Designing a nanobody against YdaS

The target is the DNA-binding transcriptional regulator YdaS (Cro superfamily) from Herbaspirillum.

Target sequence: MTLLQFLNSLSPESRARLAVHCETSFEYLRQIGYGNRPCSPKIAVCIERESGGIITRKSLFPNDWEKVWPELAVEELSSRSELG

Starting nanobody, numbered sequentially along the chain: QVQLVESGGGSVQAGGSLRLSCAASGTTSGINVLGWFRQAPGKEREGVAALLITYELTYYADSVKGRFTVSLDNAKNTVYLQMNSLKPEDTALYYCAARLYRVPGPLFSPRGWYWGQGTQVTVSA

A model of the two together, with the target as the first chain:
């Protein structure tokens, strides 16, 4: 699921709630989804939290997530080692 | 602390239907995702369906999309999984699960959930 698909699935009330919780406008979130505006780490964490993890901060930072959240690389290794 | 109790499991022939129930009790504040996982013998536990409570959105694994429906009765604090067109591949132990708002991570991450005890679903050919 893309960020735009998630945003478009929201009711008008839910769109306002998401914008308030992420301390931004819904239109700014939509522009992030189009690729027209940058996503900050704060907004990325908020989107992940509010979407229940269907939209991840790694998906919003595909090239830079490890530089911003190095602990996520460690968590992936721990999860993989449990499969052994 | 939340307690989750599943019911409604059983045996059914392929093409049949079952409805699982999950009663939530105890402290439910801060739960933002309710869902269902399943584990077949010799396989890892996998996500099946989830309901994002605040935004009333549902998510499904591709293998069950169009056949399974998750729903919530807020008055009863009960989550349901309606399973239609059941296949032998759906045979598994089905777990109700709950995740807190403050727990980050991918939706069907194997970590960060409160679990029920599980209810067995067996689908014969």
């Amino acid at each position: 699921m893309t960020l735009l698909q998630f945003l478009n699935s929201l009711s008008p009330e839910s769109r306002a709630r998401l914008a308030v919780h992420c301390e931004t406008s819904f239109e700014y979130l939509r522009q992030i989804g189009y690729g027209n505006r940058p996503c900050s780490p704060k907004i990325a964490v908020c989107i992940e939290r509010e979407s229940g993890g269907i939209i991840t901060r790694k998906s919003l930072f595909p090239n830079d997530w490890e530089k911003v959240w190095p602990e996520l690389a460690v968590e992936e290794l721990s999860s993989r080692s449990e499969l052994g | 602390q939340v307690q989750l109790v599943e019911s409604g499991g059983g045996s059914v022939q392929a093409g049949g239907s079952l409805r699982l129930s999950c009663a939530a009790s105890g402290t439910t504040s801060g739960i933002n995702v309710l869902g269902w996982f399943r584990q077949a013998p010799g396989k890892e536990r996998e996500g099946v369906a989830a309901l994002l409570i605040t935004y009333e959105l549902t998510y499904y694994a591709d293998s069950v999309k169009g056949r399974f429906t998750v729903s919530l009765d807020n008055a009863k604090n009960t989550v349901y999984l309606q399973m239609n067109s059941l296949k032998p591949e759906d045979t598994a132990l089905y777990y109700c699960a709950a995740r807190l708002y403050r727990v980050p991570g991918p939706l069907f991450s194997p970590r960060g959930w409160y679990w029920g005890q599980g209810t067995q679903v067996t689908v014969s050919a």

All structures and binding outcomes here are computed predictions, not measurements.

Step 1. Problem: How does the starting nanobody respond to T54L in CDR2 with R102G, V103T and P104L in CDR3? Solution: The variant is predicted to bind better and becomes the current lead. Binder L104 lies against target V45, E48 and R49, where proline only grazed E48 and R57, and binder L54 settles onto target R17. The leucines plausibly help by covering the greasy stems of charged side chains. Binder positions 102 and 103 make little or no contact.

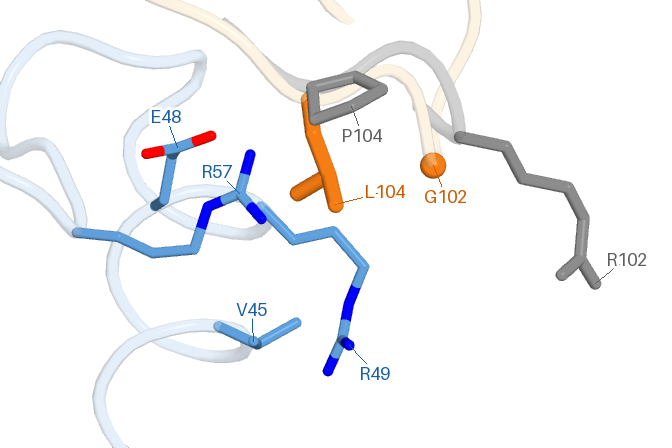
P104L and R102G near target V45, E48, R49 and R57, with old side chains gray, new ones orange and target residues blue. These views use one predicted model apiece and draw its polar contacts as dashes; the discussion ignores those that don't recur across predictions.

Step 2. Problem: What follows from L54D, R99N, L104M and L107H? Solution: The variant scores far below the current lead, with no reliable placement on the target. In the lead, binder L54, L104 and L107 cover target R17, V45 and I54, respectively. Polar replacements at 54 and 107 may suit that packing poorly, but the cause cannot be isolated.

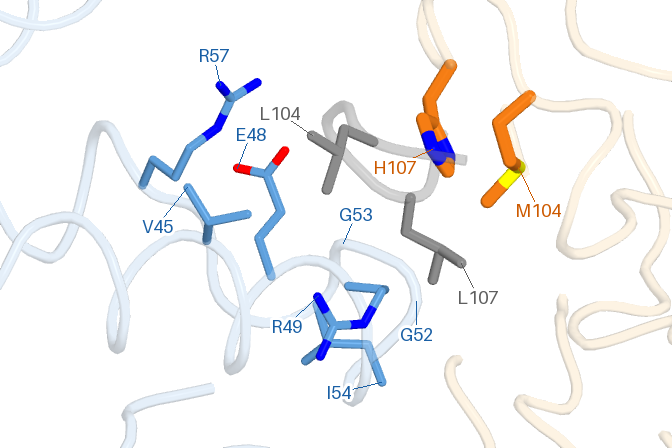
L107H and L104M overlaid on the lead's pose, near target V45, E48, R49, G53 and I54.

Step 3. Problem: What happens with Y55I, Y101F, L104M and L107F? Solution: These substitutions are predicted to diminish binding greatly, and the binder's position is again uncertain. In the lead, binder Y55 nestles among target L10, S14, R17 and L18 and hydrogen-bonds to E50, while binder Y101 hydrogen-bonds to target R49 and E50. Neither replacement has a hydroxyl, which may contribute.

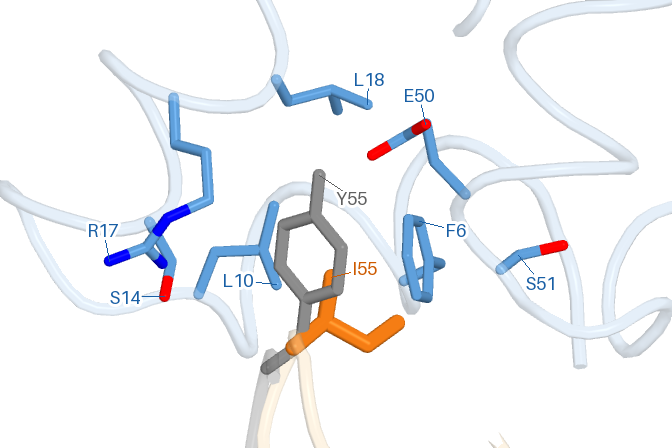
Y55I overlaid on the lead's pose, near target L10, S14, R17, L18 and E50.

Step 4. Problem: How does CDR3 take Y101G, G105R and L107S? Solution: The design is predicted to bind far worse, and no dependable complex emerges. Glycine and serine give up the bulk that covered target R49, E50 and I54. Arginine may also crowd the spot where the binder's G105 backbone hydrogen-bonds to target E48.

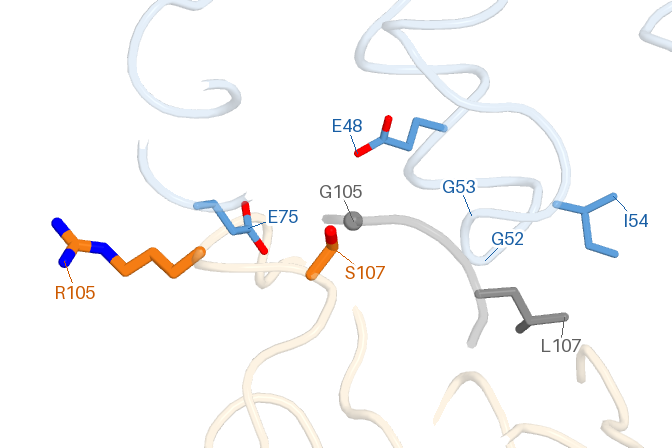
L107S and G105R overlaid on the lead's pose, near target E48, G53 and I54.

Step 5. Problem: What is the effect of Y55H, L107N and R111T? Solution: The result scores far below the current lead. Binder H55 hydrogen-bonds to target S14 and E50 but no longer reaches L18, and binder T111 loses arginine's contact with target E75. Binder N107 keeps the backbone bond to target G53, though its amide is probably a poor partner for hydrophobic I54.

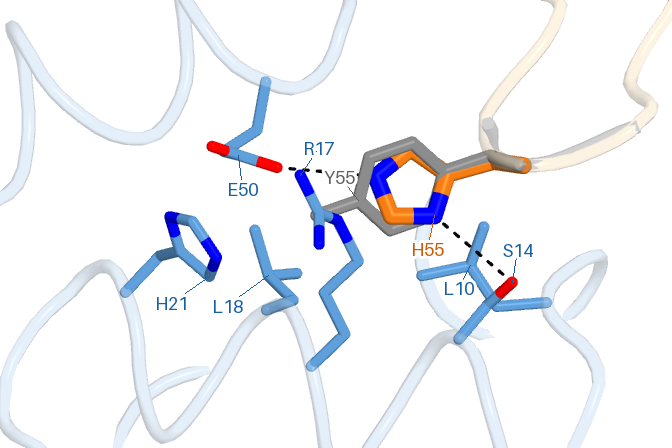
Y55H among target L10, S14, R17, L18 and E50.

Step 6. Problem: How do L52P in CDR2 and P106R in CDR3 fare? Solution: The pair is predicted to diminish binding. Binder L52 rested on target S51 and I54, whereas proline just brushes S51. Binder R106 largely loses proline's fit against target T56. Looser packing seems to outweigh a new hydrogen bond from binder N32 to the target's R49 backbone.

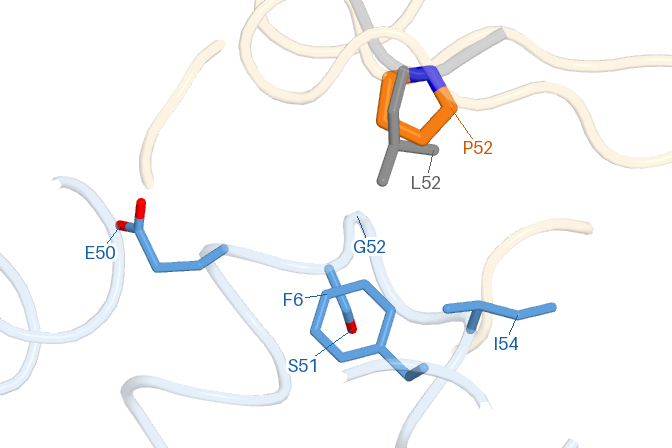
L52P near target S51 and I54.

Step 7. Problem: What comes of L54F, Y55A, Y101I and R111K? Solution: This variant is predicted to bind far worse. Binder A55 touches target F6 but abandons tyrosine's broad patch, and binder I101 scarcely reaches target R49 and E50. Binder K111 only skims target E75 and S79. A new backbone bond from binder F54 to target S14 apparently cannot compensate.

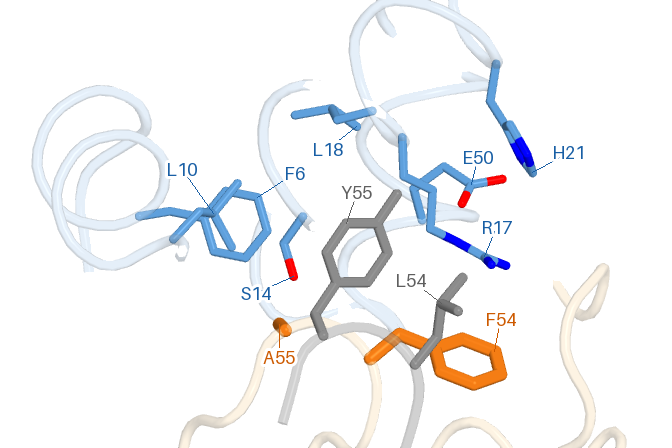
Y55A and L54F near target F6, S14, R17, L18 and E50.

Step 8. Problem: What do G30S, N32Q and V33I do in CDR1? Solution: The variant scores about level with the current lead, which stays. The longer binder Q32 hydrogen-bonds to the target's R49 backbone, and binder I33 meets target G52, while binder S30 makes no lasting contact. Binder L107 stops packing against target G53, so gains and losses may cancel.

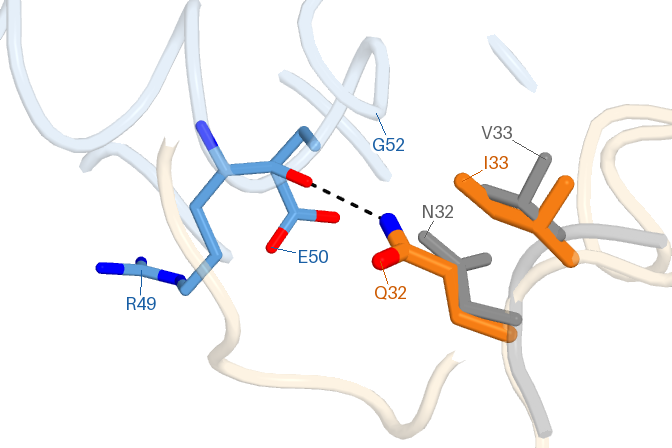
N32Q and V33I near target R49, E50 and G52.

Step 9. Problem: How do L54I, Y59F, Y101V and P106S compare? Solution: They score below the current lead. Binder F59 preserves the packing on target M1 and I54, but binder V101 loses hold of target R49 and E50. Binder I54 and S106 only graze target R17 and T56, respectively. These thinner contacts are the likely cost.

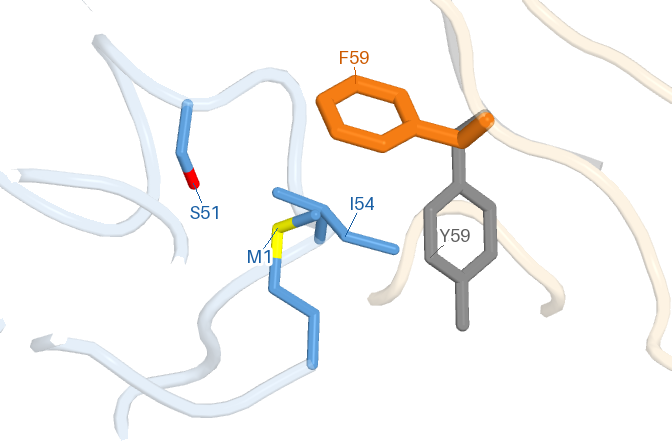
Y59F beside target M1, S51 and I54.

Step 10. Problem: Where do L52F, L54Q, Y55L and G105A leave the design? Solution: Predicted binding is about unchanged, and the lead is kept. Binder L55 gives up the hydrogen bond to target E50 but finds F6 and S51, while binder F52 covers target G52 and I54. Binder Q54 and A105 retain their predecessors' contacts. Repacking may therefore make up for losing the tyrosine.

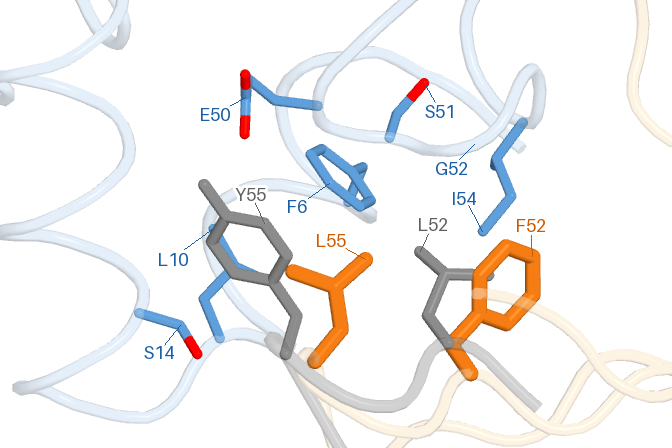
Y55L and L52F near target F6, E50, S51, G52 and I54.

Step 11. Problem: What do L52N and F108W bring? Solution: They are predicted to boost binding and give the new lead. Binder N52 trades leucine's packing for a hydrogen bond to the target's E50 backbone, and binder Y59 gains one to the target's S51 backbone. An amide plausibly suits these exposed backbone groups. Binder position 108 makes no steady contact either way, though an indirect effect is possible.

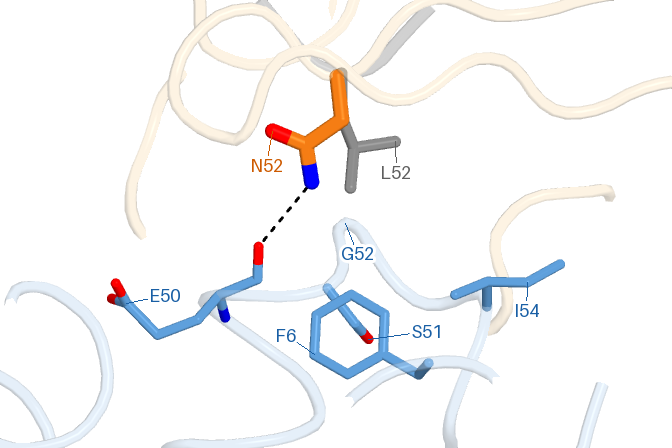
L52N near target E50, S51 and I54.

Step 12. Problem: What changes with N32Q, L54M and E56D? Solution: The variant scores above the current lead and replaces it. Binder Q32 hydrogen-bonds to the backbone of target R49 and E50, which asparagine only brushed. Flexible binder M54 keeps its hold on target R17 and extends to H21. Binder D56 stays clear, while binder R111 gains a salt bridge with target E82. Extra reach probably helps, although N32Q brought no net gain in step 8's combination.

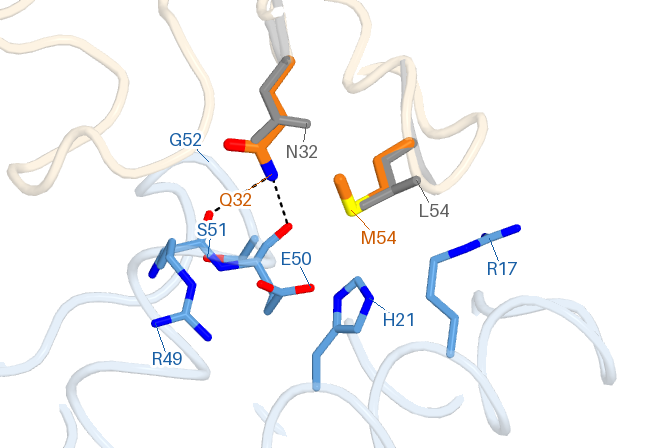
L54M and N32Q near target R17, H21, R49 and E50.

Step 13. Problem: How does the lead respond to R99N and Y101W? Solution: It is predicted to bind worse. Binder N99 seems too short for arginine's hydrogen bond to the target's G52 backbone. Binder W101 still lies on target R49 but loses tyrosine's hydrogen bonds to R49 and E50, suggesting that an aromatic ring alone is insufficient.

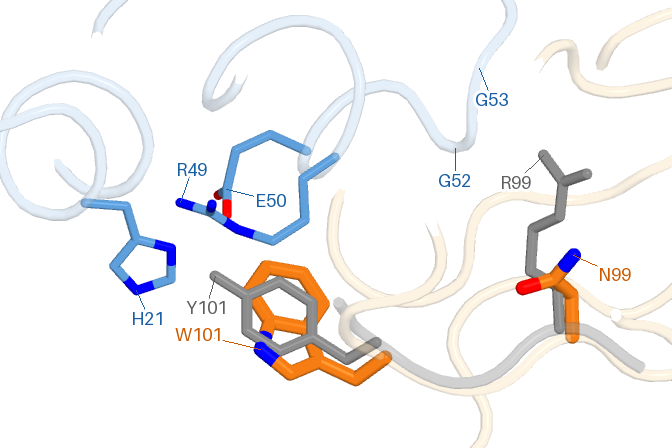
Y101W and R99N near target R49, E50 and G52.

Step 14. Problem: What results from Q32W and G105N? Solution: The pair scores below the current lead. Binder W32 still bonds to the backbone of target R49 and E50, and the binder's N105 backbone to target E48. Binder M54 slips off target H21, but the contacts otherwise explain little.

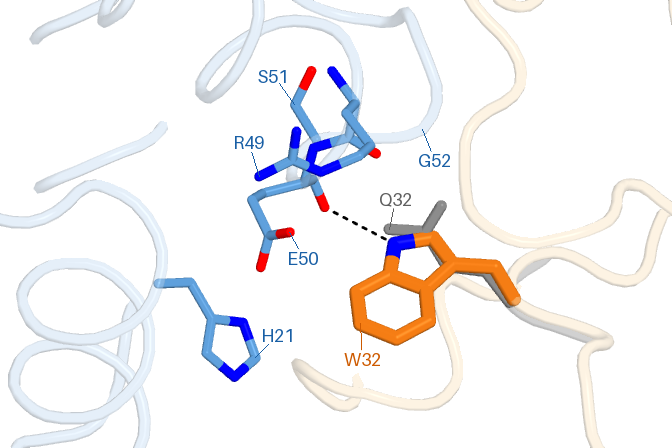
Q32W near target H21, R49 and E50.

Step 15. Problem: What happens with Y59G, Y101S and G102Q? Solution: A large drop in binding is predicted. Binder G59 leaves target M1, S51 and I54, and binder S101 leaves target R49 and E50. The binder's contacts with target H21, R57 and E82 also disappear. Binder Q102 now rests on target R49, apparently too little to replace two tyrosines.

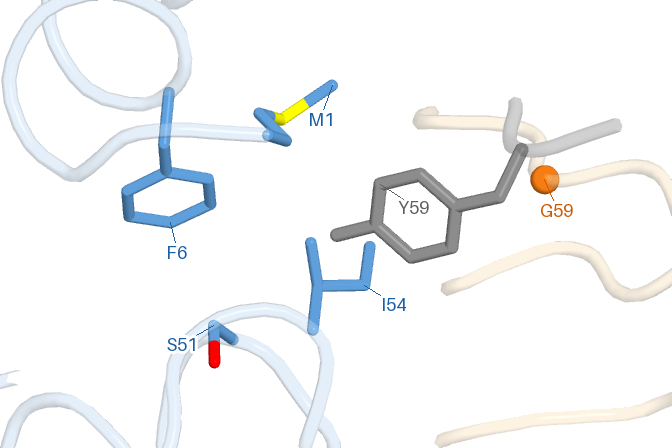
Y59G near target M1, S51 and I54.

Step 16. Problem: What is the outcome of Y55F and G105A? Solution: The variant is predicted to bind worse. Binder F55 loses the hydrogen bond to target E50 and shifts from R17 and L18 toward F6. Binder A105 keeps its backbone bond to target E48. Since G105A was also present in step 10's tie, the missing hydroxyl is the likelier cause, though that is not isolated.

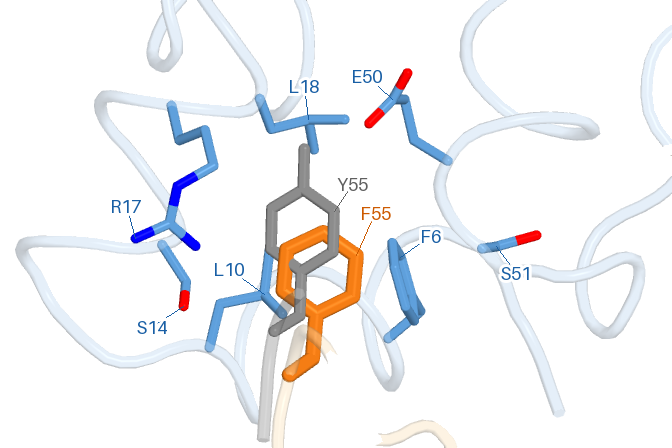
Y55F among target F6, L10, S14, R17, L18 and E50.

The best design is the lead from step 12, which carries forward the substitutions of steps 1 and 11. It is predicted to bind far better than the start, with a confidently modelled interface.

Final sequence: QVQLVESGGGSVQAGGSLRLSCAASGTTSGIQVLGWFRQAPGKEREGVAALNIMYDLTYYADSVKGRFTVSLDNAKNTVYLQMNSLKPEDTALYYCAARLYGTLGPLWSPRGWYWGQGTQVTVSA

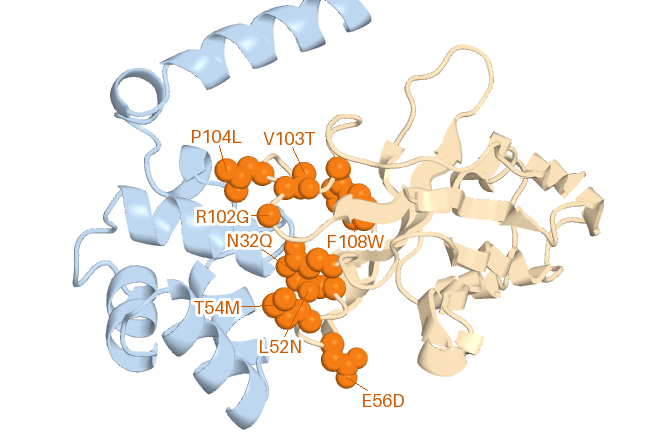
The final complex, with the target pale blue, the binder pale orange and side chains that differ from the start as orange spheres.

The predictions favor a binder that hydrogen-bonds along the target's E48 to G53 stretch and packs on either side. The bonds come from amides at binder 32 and 52, arginine at 99, tyrosines at 55, 59 and 101, and the backbone of G105 and L107. For packing, they favor methionine at binder 54 over target R17 and H21, and leucine at binder 57 by target F6 and L10. In CDR3, binder L104 covers target V45 and R49, binder P106 meets target T56, and binder L107 covers target I54. Binder R111 supplies a positive charge for target E82.

The predictions argue against replacing binder Y101 or L107, trading away P106, or stripping the ring from Y59, since every such variant scores lower. Binder Y55 is also best kept, with only the leucine variant holding level. Because substitutions always come in groups here, each single-position preference remains an inference.